A histidine at the end of a beta strand sits in the middle of this site, between a proline-rich tail and a short loop. It belongs to our target, a putative pre-16S rRNA nuclease from Pseudomonadota, and facing it is a helical minibinder of 78 residues.

Target: MPEPAGTLLGIDFGLRTVGLAVGHHLTGSARPLEPIRYRDTDSLMEQLDDVLSQWRPALLVIGLPLGGDGDESDMSRRVRDFASRLAKRHDAIDIRFHDERLTSHAAAEHHASRRQQGRAKRRDAERLDSVAASLILESWMGEHP

Starting binder: MILDLDEFAKGFSEEEQGIIVSLVMFFTADDPDGEISVDDFLDELDEELTNMPYRQTAEQRKRLKAIRAAVEKYKAEQ

A model of the two together, with the target as the first chain:
Amino acid sequence: MPEPAGTLLGIDFGLRTVGLAVGHHLTGSARPLEPIRYRDTDSLMEQLDDVLSQWRPALLVIGLPLGGDGDESDMSRRVRDFASRLAKRHDAIDIRFHDERLTSHAAAEHHASRRQQGRAKRRDAERLDSVAASLILESWMGEHP
Amino acid sequence: MILDLDEFAKGFSEEEQGIIVSLVMFFTADDPDGEISVDDFLDELDEELTNMPYRQTAEQRKRLKAIRAAVEKYKAEQ
Repeated sequence: MPEPAGTLLGIDFGLRTVGLAVGHHLTGSARPLEPIRYRDTDSLMEQLDDVLSQWRPALLVIGLPLGGDGDESDMSRRVRDFASRLAKRHDAIDIRFHDERLTSHAAAEHHASRRQQGRAKRRDAERLDSVAASLILESWMGEHP
Repeated sequence: MILDLDEFAKGFSEEEQGIIVSLVMFFTADDPDGEISVDDFLDELDEELTNMPYRQTAEQRKRLKAIRAAVEKYKAEQ
């Protein structure tokens, strides 16, 4: 199978759950993936190894939850630590941060037009963090065409 | 018909193959089988081109349209 060209991955880091989204640089759109649930860092990194092996993205975009004034928060420091660990583990992958205050209405509108059938309601609750990851990724792509 | 990437890719340039592979993966992100028909691929591509024109530069749209044309040609030759 040929090597994919143009795949991006969006990440919404949380303390128990990591939201994931796949995007494409030509379409400028993103779609949520199944989130990772984890209890420790080693388990998280092993699950991310599998995701990165599957998707082979050229770029990772990680949401950065800065404080309202743009200063670091406790969570933004945790995100930076997570990203540092990920970069050491996967040194060939380009990692970028996206200020979560920059998420655009255009990204939200796109996801509204692609809503899934109602029979997936239980999975909708499990994908809430991954919806956020897709909004982060779409906002980033809109700022970096 | 279903896009068989290993056989399908032989009819495309190396650049087109990489783009088509990544688009198939993107369009099938919710499908554990990862299969898409040629018609569904074209429908997904048309949705991206029609519903989100401001997400794409003119060059990106040109490249998406070139992929669309290449896949249409493949379909007509089957």

Every structure here is computed, and every binding outcome is inferred from those structures rather than measured. We compare each mutant with the parent sequence, the best design so far.

## Mutant 1

What does Phe26Trp + Arg55Asn do, in the binder's second helix and a loop?

Result: It is predicted to impair binding severely. Trp26 covers much of the same strand surface as phenylalanine but loses target Ala30. Asn55 trades a hydrogen bond with target Ala106 for others with Gly28 and Glu138. Binder Glu48 and Gln56 also lose polar contacts, so the cost may be spread widely.

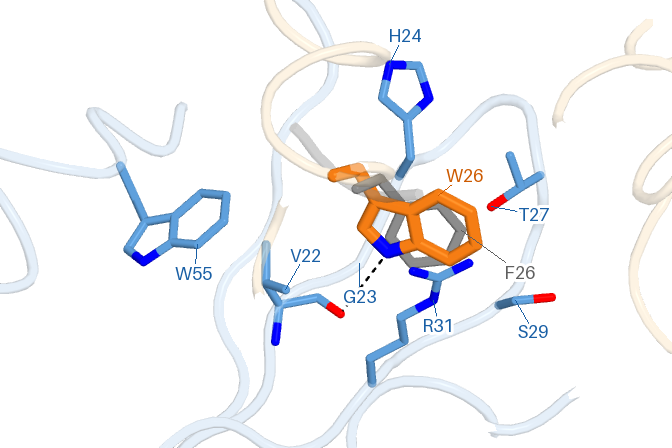
Phe26Trp near target His24, Ser29 and Arg31, with the old side chain gray, the new one orange and target residues blue. In every panel, a dashed line is a polar contact in that particular model; only those that persist from model to model count as bonds in the text.

## Mutant 2

How about Val21Ile + Leu23Lys, both in the second helix?

Result: This mutant underperforms badly in silico. Val21 lay against the target's tail and Leu23 against target His24. A charge may suit that close packing poorly, but the mutant cannot be placed reliably enough to tell.

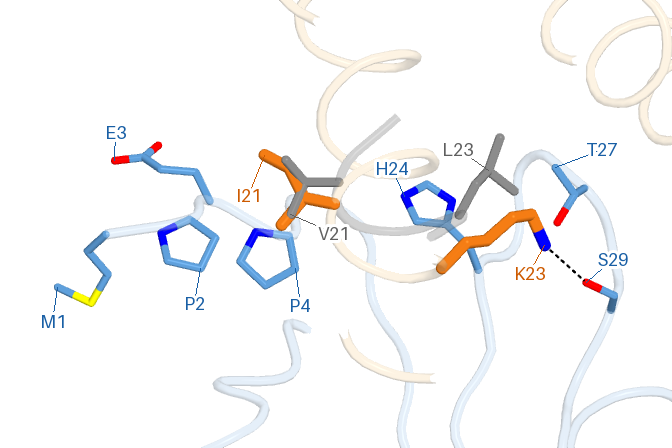
Val21Ile + Leu23Lys near target Pro2, Pro4 and His24.

## Mutant 3

What follows from Gly18Met + Val21Tyr, along the same helix?

Result: Predicted binding is essentially unchanged. Met18 exchanges a backbone hydrogen bond with target Ala5 for contact with Pro2, while Tyr21 retains only Pro4. The tail seems to accommodate different packing arrangements.

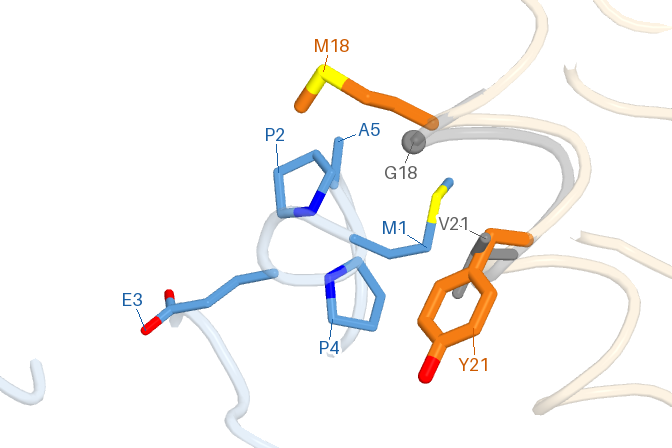
Gly18Met + Val21Tyr beside target Pro2, Pro4 and Ala5.

## Mutant 4

Where does Glu48Phe + Arg63Pro, in the third and fourth helices, leave us?

Result: The pair is expected to hurt. Phe48 still touches target Thr27 and Ser29, but cannot reproduce glutamate's hydrogen bond to Ser29 or salt bridge to Arg31. Pro63 stays against target Leu26, though proline may strain its helix.

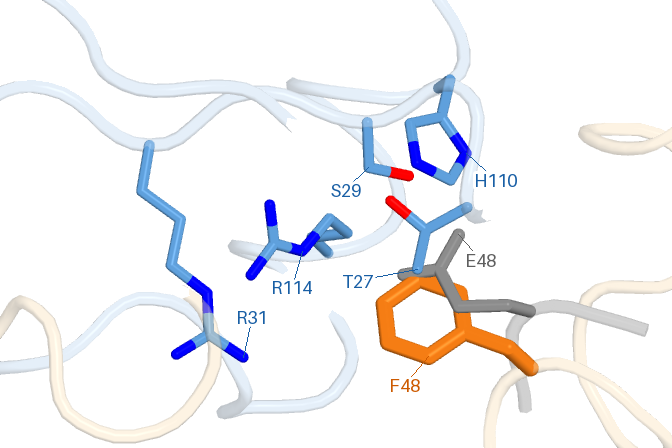
Glu48Phe near target Thr27, Ser29 and Arg31.

## Mutant 5

What happens with Gly18Ala + Ser22Phe + Glu48Pro, across the second and third helices?

Result: They are predicted to destabilize the complex greatly. Ala18 loses target Ala5, and Pro48 loses glutamate's polar contacts. Phe22 reaches target Gly23 and His24 while binder Phe26 loses both, suggesting that the new ring crowds its neighbor.

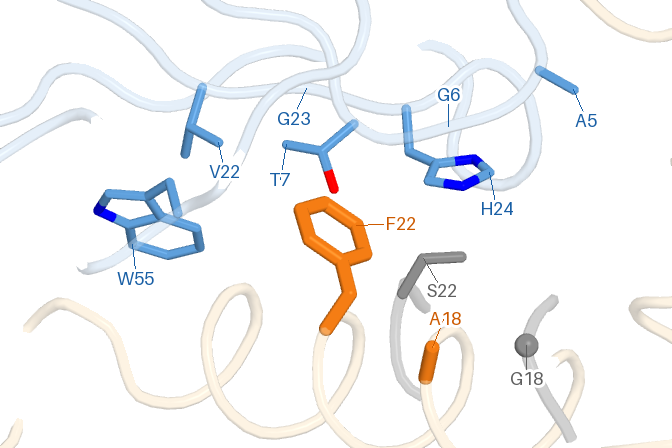
Gly18Ala + Ser22Phe near target Ala5, His24 and Trp55.

## Mutant 6

And Ser22Gly + Glu47Tyr, in those same helices?

Result: This mutant outperforms the parent sequence in silico. Gly22 gives up serine's hydrogen bonds to target Ala5 and His24, and only grazes the surface. Whereas Glu47 had no lasting partner, Tyr47 lies against target His110, Arg114 and Arg119, and binder Asp43 gains a salt bridge to Arg119. Extra room at 22 or the new contacts could be responsible. Both mutations enter the parent sequence.

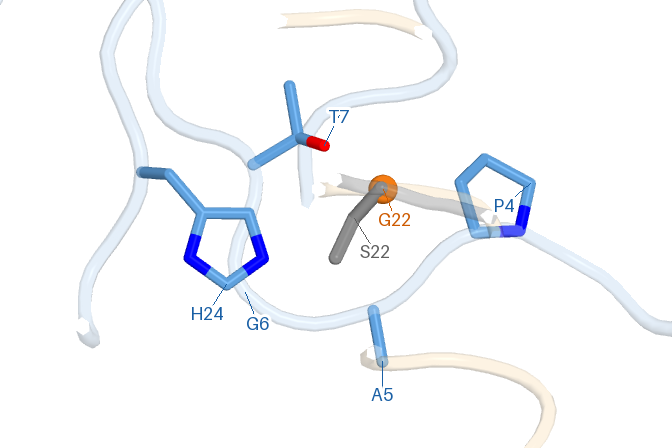
Ser22Gly facing target Pro4, Ala5 and His24.

## Mutant 7

What do you expect from Met25Gln + Phe26Ser, neighbors in the second helix?

Result: Affinity is expected to fall. Gln25 keeps methionine's contacts with target Pro4 and Trp55. Ser26, however, only brushes the surface that phenylalanine covered from target Val22 to Arg31, making the missing ring the likelier cause.

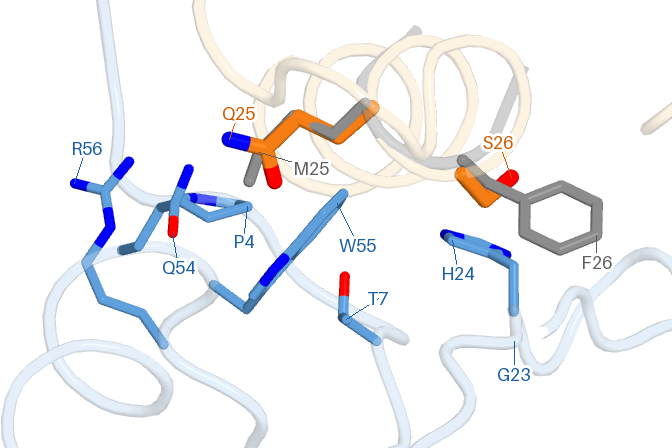
Met25Gln + Phe26Ser near target Pro4, His24 and Trp55.

## Mutant 8

How does Leu23Tyr + Tyr47Trp + Gln56Met fare, spanning two helices and a loop?

Result: A large loss of affinity is predicted. Tyr23 extends to target Leu26 and Thr27, and Trp47 adds a hydrogen bond to target Gln117. But Met56 loses glutamine's bond to the Thr27 backbone, and binder Ile19, Met25 and Phe26 each lose a partner. The larger rings may gain contacts at their neighbors' expense.

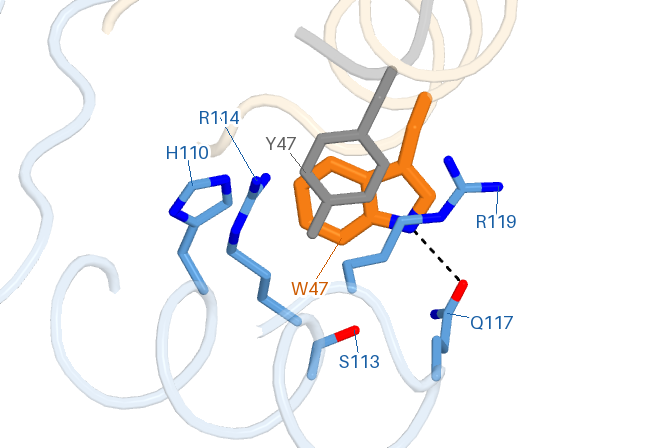
Tyr47Trp among target His110, Arg114, Gln117 and Arg119.

## Mutant 9

What about Asn51Leu + Tyr54Leu, in the third helix and the following loop?

Result: The mutant performs much like the parent sequence in silico. Position 51 only skims the target with either side chain. Leu54 loses tyrosine's hydrogen bond to the target Ala106 backbone, which therefore looks dispensable.

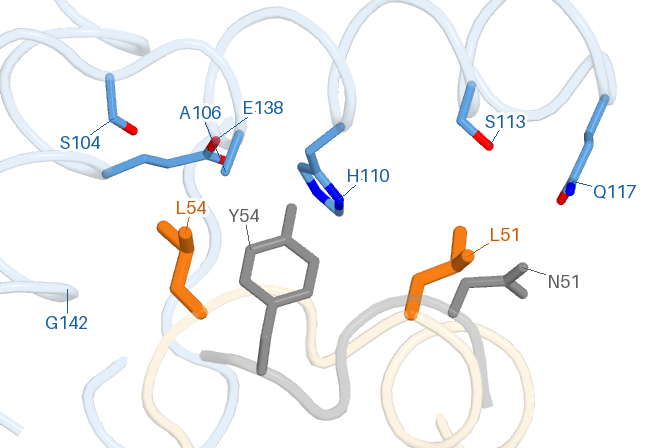
Asn51Leu + Tyr54Leu near target Ala106, His110 and Gln117.

## Mutant 10

Suppose we make Phe27Tyr + Tyr47Gln + Gln60Leu, one in each of three helices?

Result: The combination is predicted to impair binding. Tyr27 loses a backbone hydrogen bond to target Arg31, Gln47 leaves the target, and Leu60 keeps target Leu26 but loses His25. Binder Glu48's salt bridge and Gln56's hydrogen bond also disappear, so no single cause stands out.

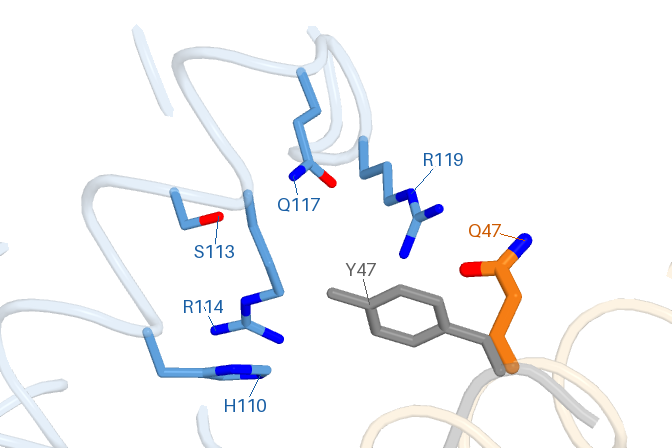
Tyr47Gln near target His110, Arg114 and Arg119.

## Mutant 11

What comes of Leu5Ala + Gln60Thr, in the first and fourth helices?

Result: They are expected neither to help nor to hurt. Ala5 no longer reaches target Met1. Thr60 stays against target Leu26 without glutamine's hydrogen bond to His25. Neither lost contact appears essential.

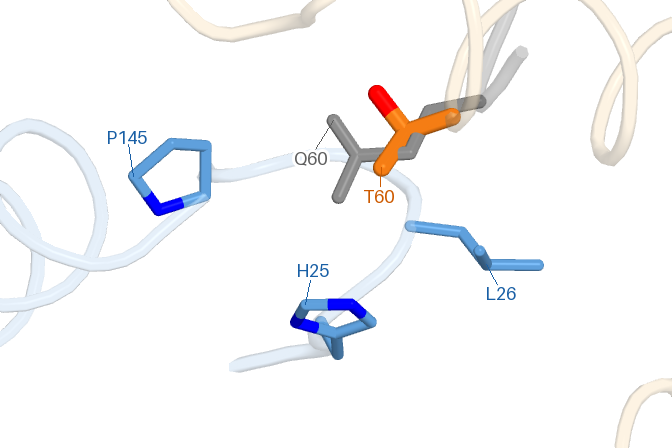
Gln60Thr beside target His25 and Leu26.

## Mutant 12

How does Tyr47Phe + Glu48Gln + Arg63Val compare, in the third and fourth helices?

Result: The predicted stability of the complex holds steady. Phe47 remains against target Arg114 and Arg119, and Val63 against Leu26. Gln48 loses the salt bridge to target Arg31 but keeps the hydrogen bond to Ser29. Since phenylalanine and proline lost both, hydrogen bonding may matter more here than charge.

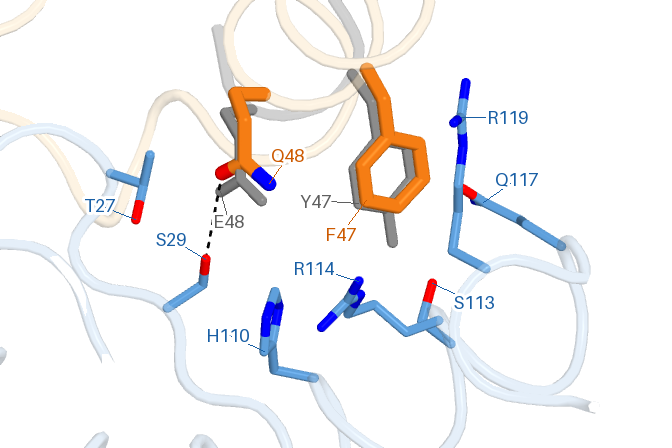
Tyr47Phe + Glu48Gln near target Ser29, Arg114 and Arg119.

## Mutant 13

What is the effect of Tyr47Asp + Arg55Lys, in the third helix and the following loop?

Result: Expected affinity stays about level. Lys55 preserves arginine's salt bridge to target Glu138, though not its hydrogen bonds to Ala106 and His110. Asp47 makes no lasting contact, so a ring here seems optional, and Gly22 may have contributed more to mutant 6.

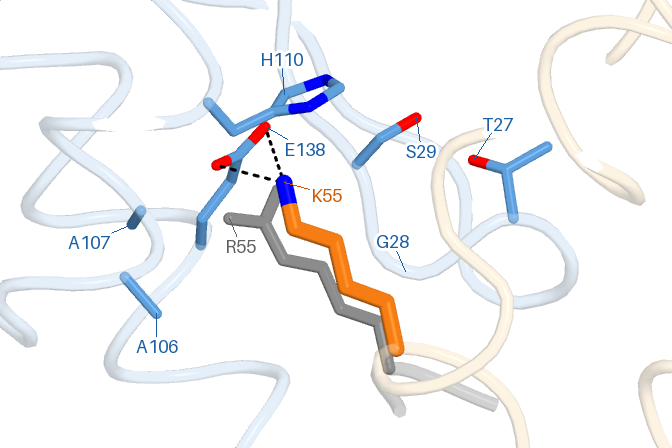
Arg55Lys near target Gly28, Ser29 and Glu138.

## Mutant 14

What would Leu5Ala + Gln17Met do, in the first two helices?

Result: No real difference emerges in silico. This time Ala5 retains target Met1, and Met17 takes over glutamine's contact with target Pro2. Again the tail looks undemanding.

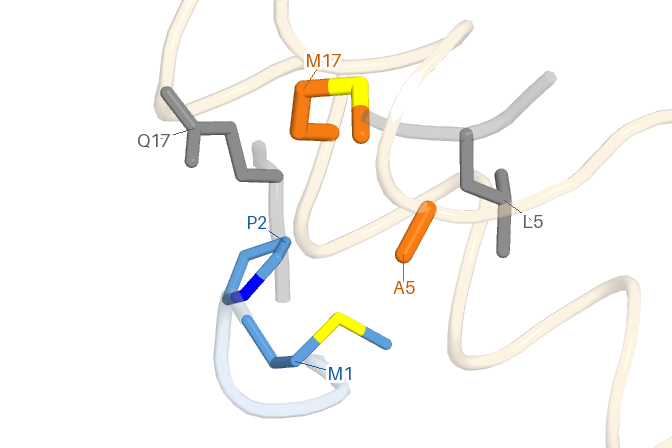
Leu5Ala + Gln17Met near target Met1 and Pro2, with the old binder overlaid on the new pose.

## Mutant 15

And if we make Gln17Phe + Gly22Leu + Gln60Phe, in the second and fourth helices?

Result: These are expected to reduce affinity sharply. The old residues met the target's tail, His24 and the His25 loop, but the mutant yields no dependable arrangement to inspect. Crowding at 22 would fit the phenylalanine in mutant 5, although neither mutant isolates that position.

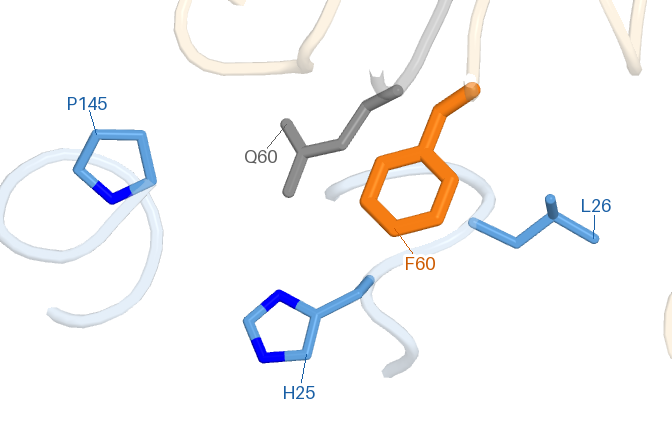
Gln60Phe near target His25, Leu26 and Pro145.

## Mutant 16

What do Asp6Glu + Ala69Ser + Glu72Lys bring, in the first and fourth helices?

Result: They are predicted to improve binding. Asp6 only grazed target Met1, and none of the new residues holds a target contact. Elsewhere, binder Leu23 gains a backbone hydrogen bond to target His24 and Phe27 meets target Thr27, but both contacts also appeared in mutants that did not improve. The gain remains unexplained by contacts, and all three mutations are carried forward.

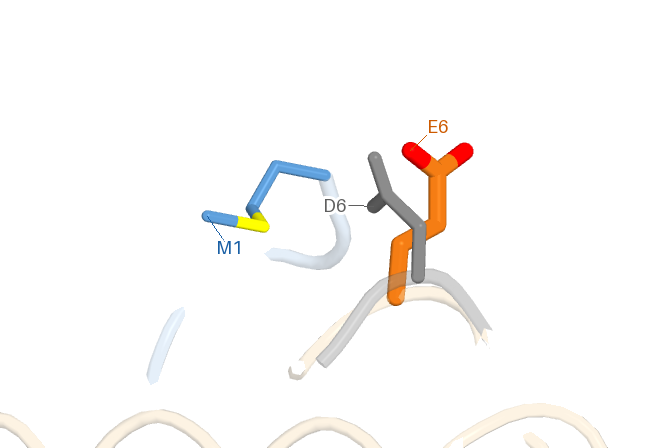
Asp6Glu near target Met1.

## The resulting design

The best design is mutant 16, carrying Asp6Glu + Ser22Gly + Glu47Tyr + Ala69Ser + Glu72Lys. It outperforms the starting binder in silico, and its interface is modelled with confidence.

Final binder: MILDLEEFAKGFSEEEQGIIVGLVMFFTADDPDGEISVDDFLDELDYELTNMPYRQTAEQRKRLKAIRSAVKKYKAEQ

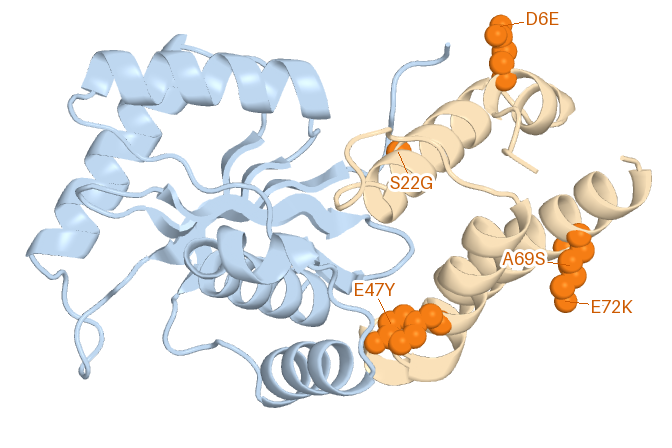
The final complex, with the target pale blue, the binder pale orange and side chains that differ from the start as orange spheres.

## What does this target want?

Because the mutations came in groups, these preferences are inferences. The predictions favor a close fit between the binder's second helix and the target surface from Val22 to Arg31. That means phenylalanine at binder position 26, leucine at 23 against target His24, and a very small residue, preferably glycine, at 22.

Around that core, they favor a hydrogen-bonding glutamate or glutamine at 48 for target Ser29, glutamine at 56 for the Thr27 backbone, and arginine or lysine at 55 for Glu138. Binder Asp43 and Glu44 complement target Arg119 and Arg31, though their salt bridges can be lost without a predicted penalty. Binder positions 5, 17, 18, 21, 47, 51, 54, 60 and 63 each tolerate some substitution.

The changes to avoid are those seen in mutants that underperform in silico: bulk at 22, lysine or tyrosine at 23, serine or tryptophan at 26, loss of hydrogen bonding at 48 or 56, and proline within the third or fourth helix.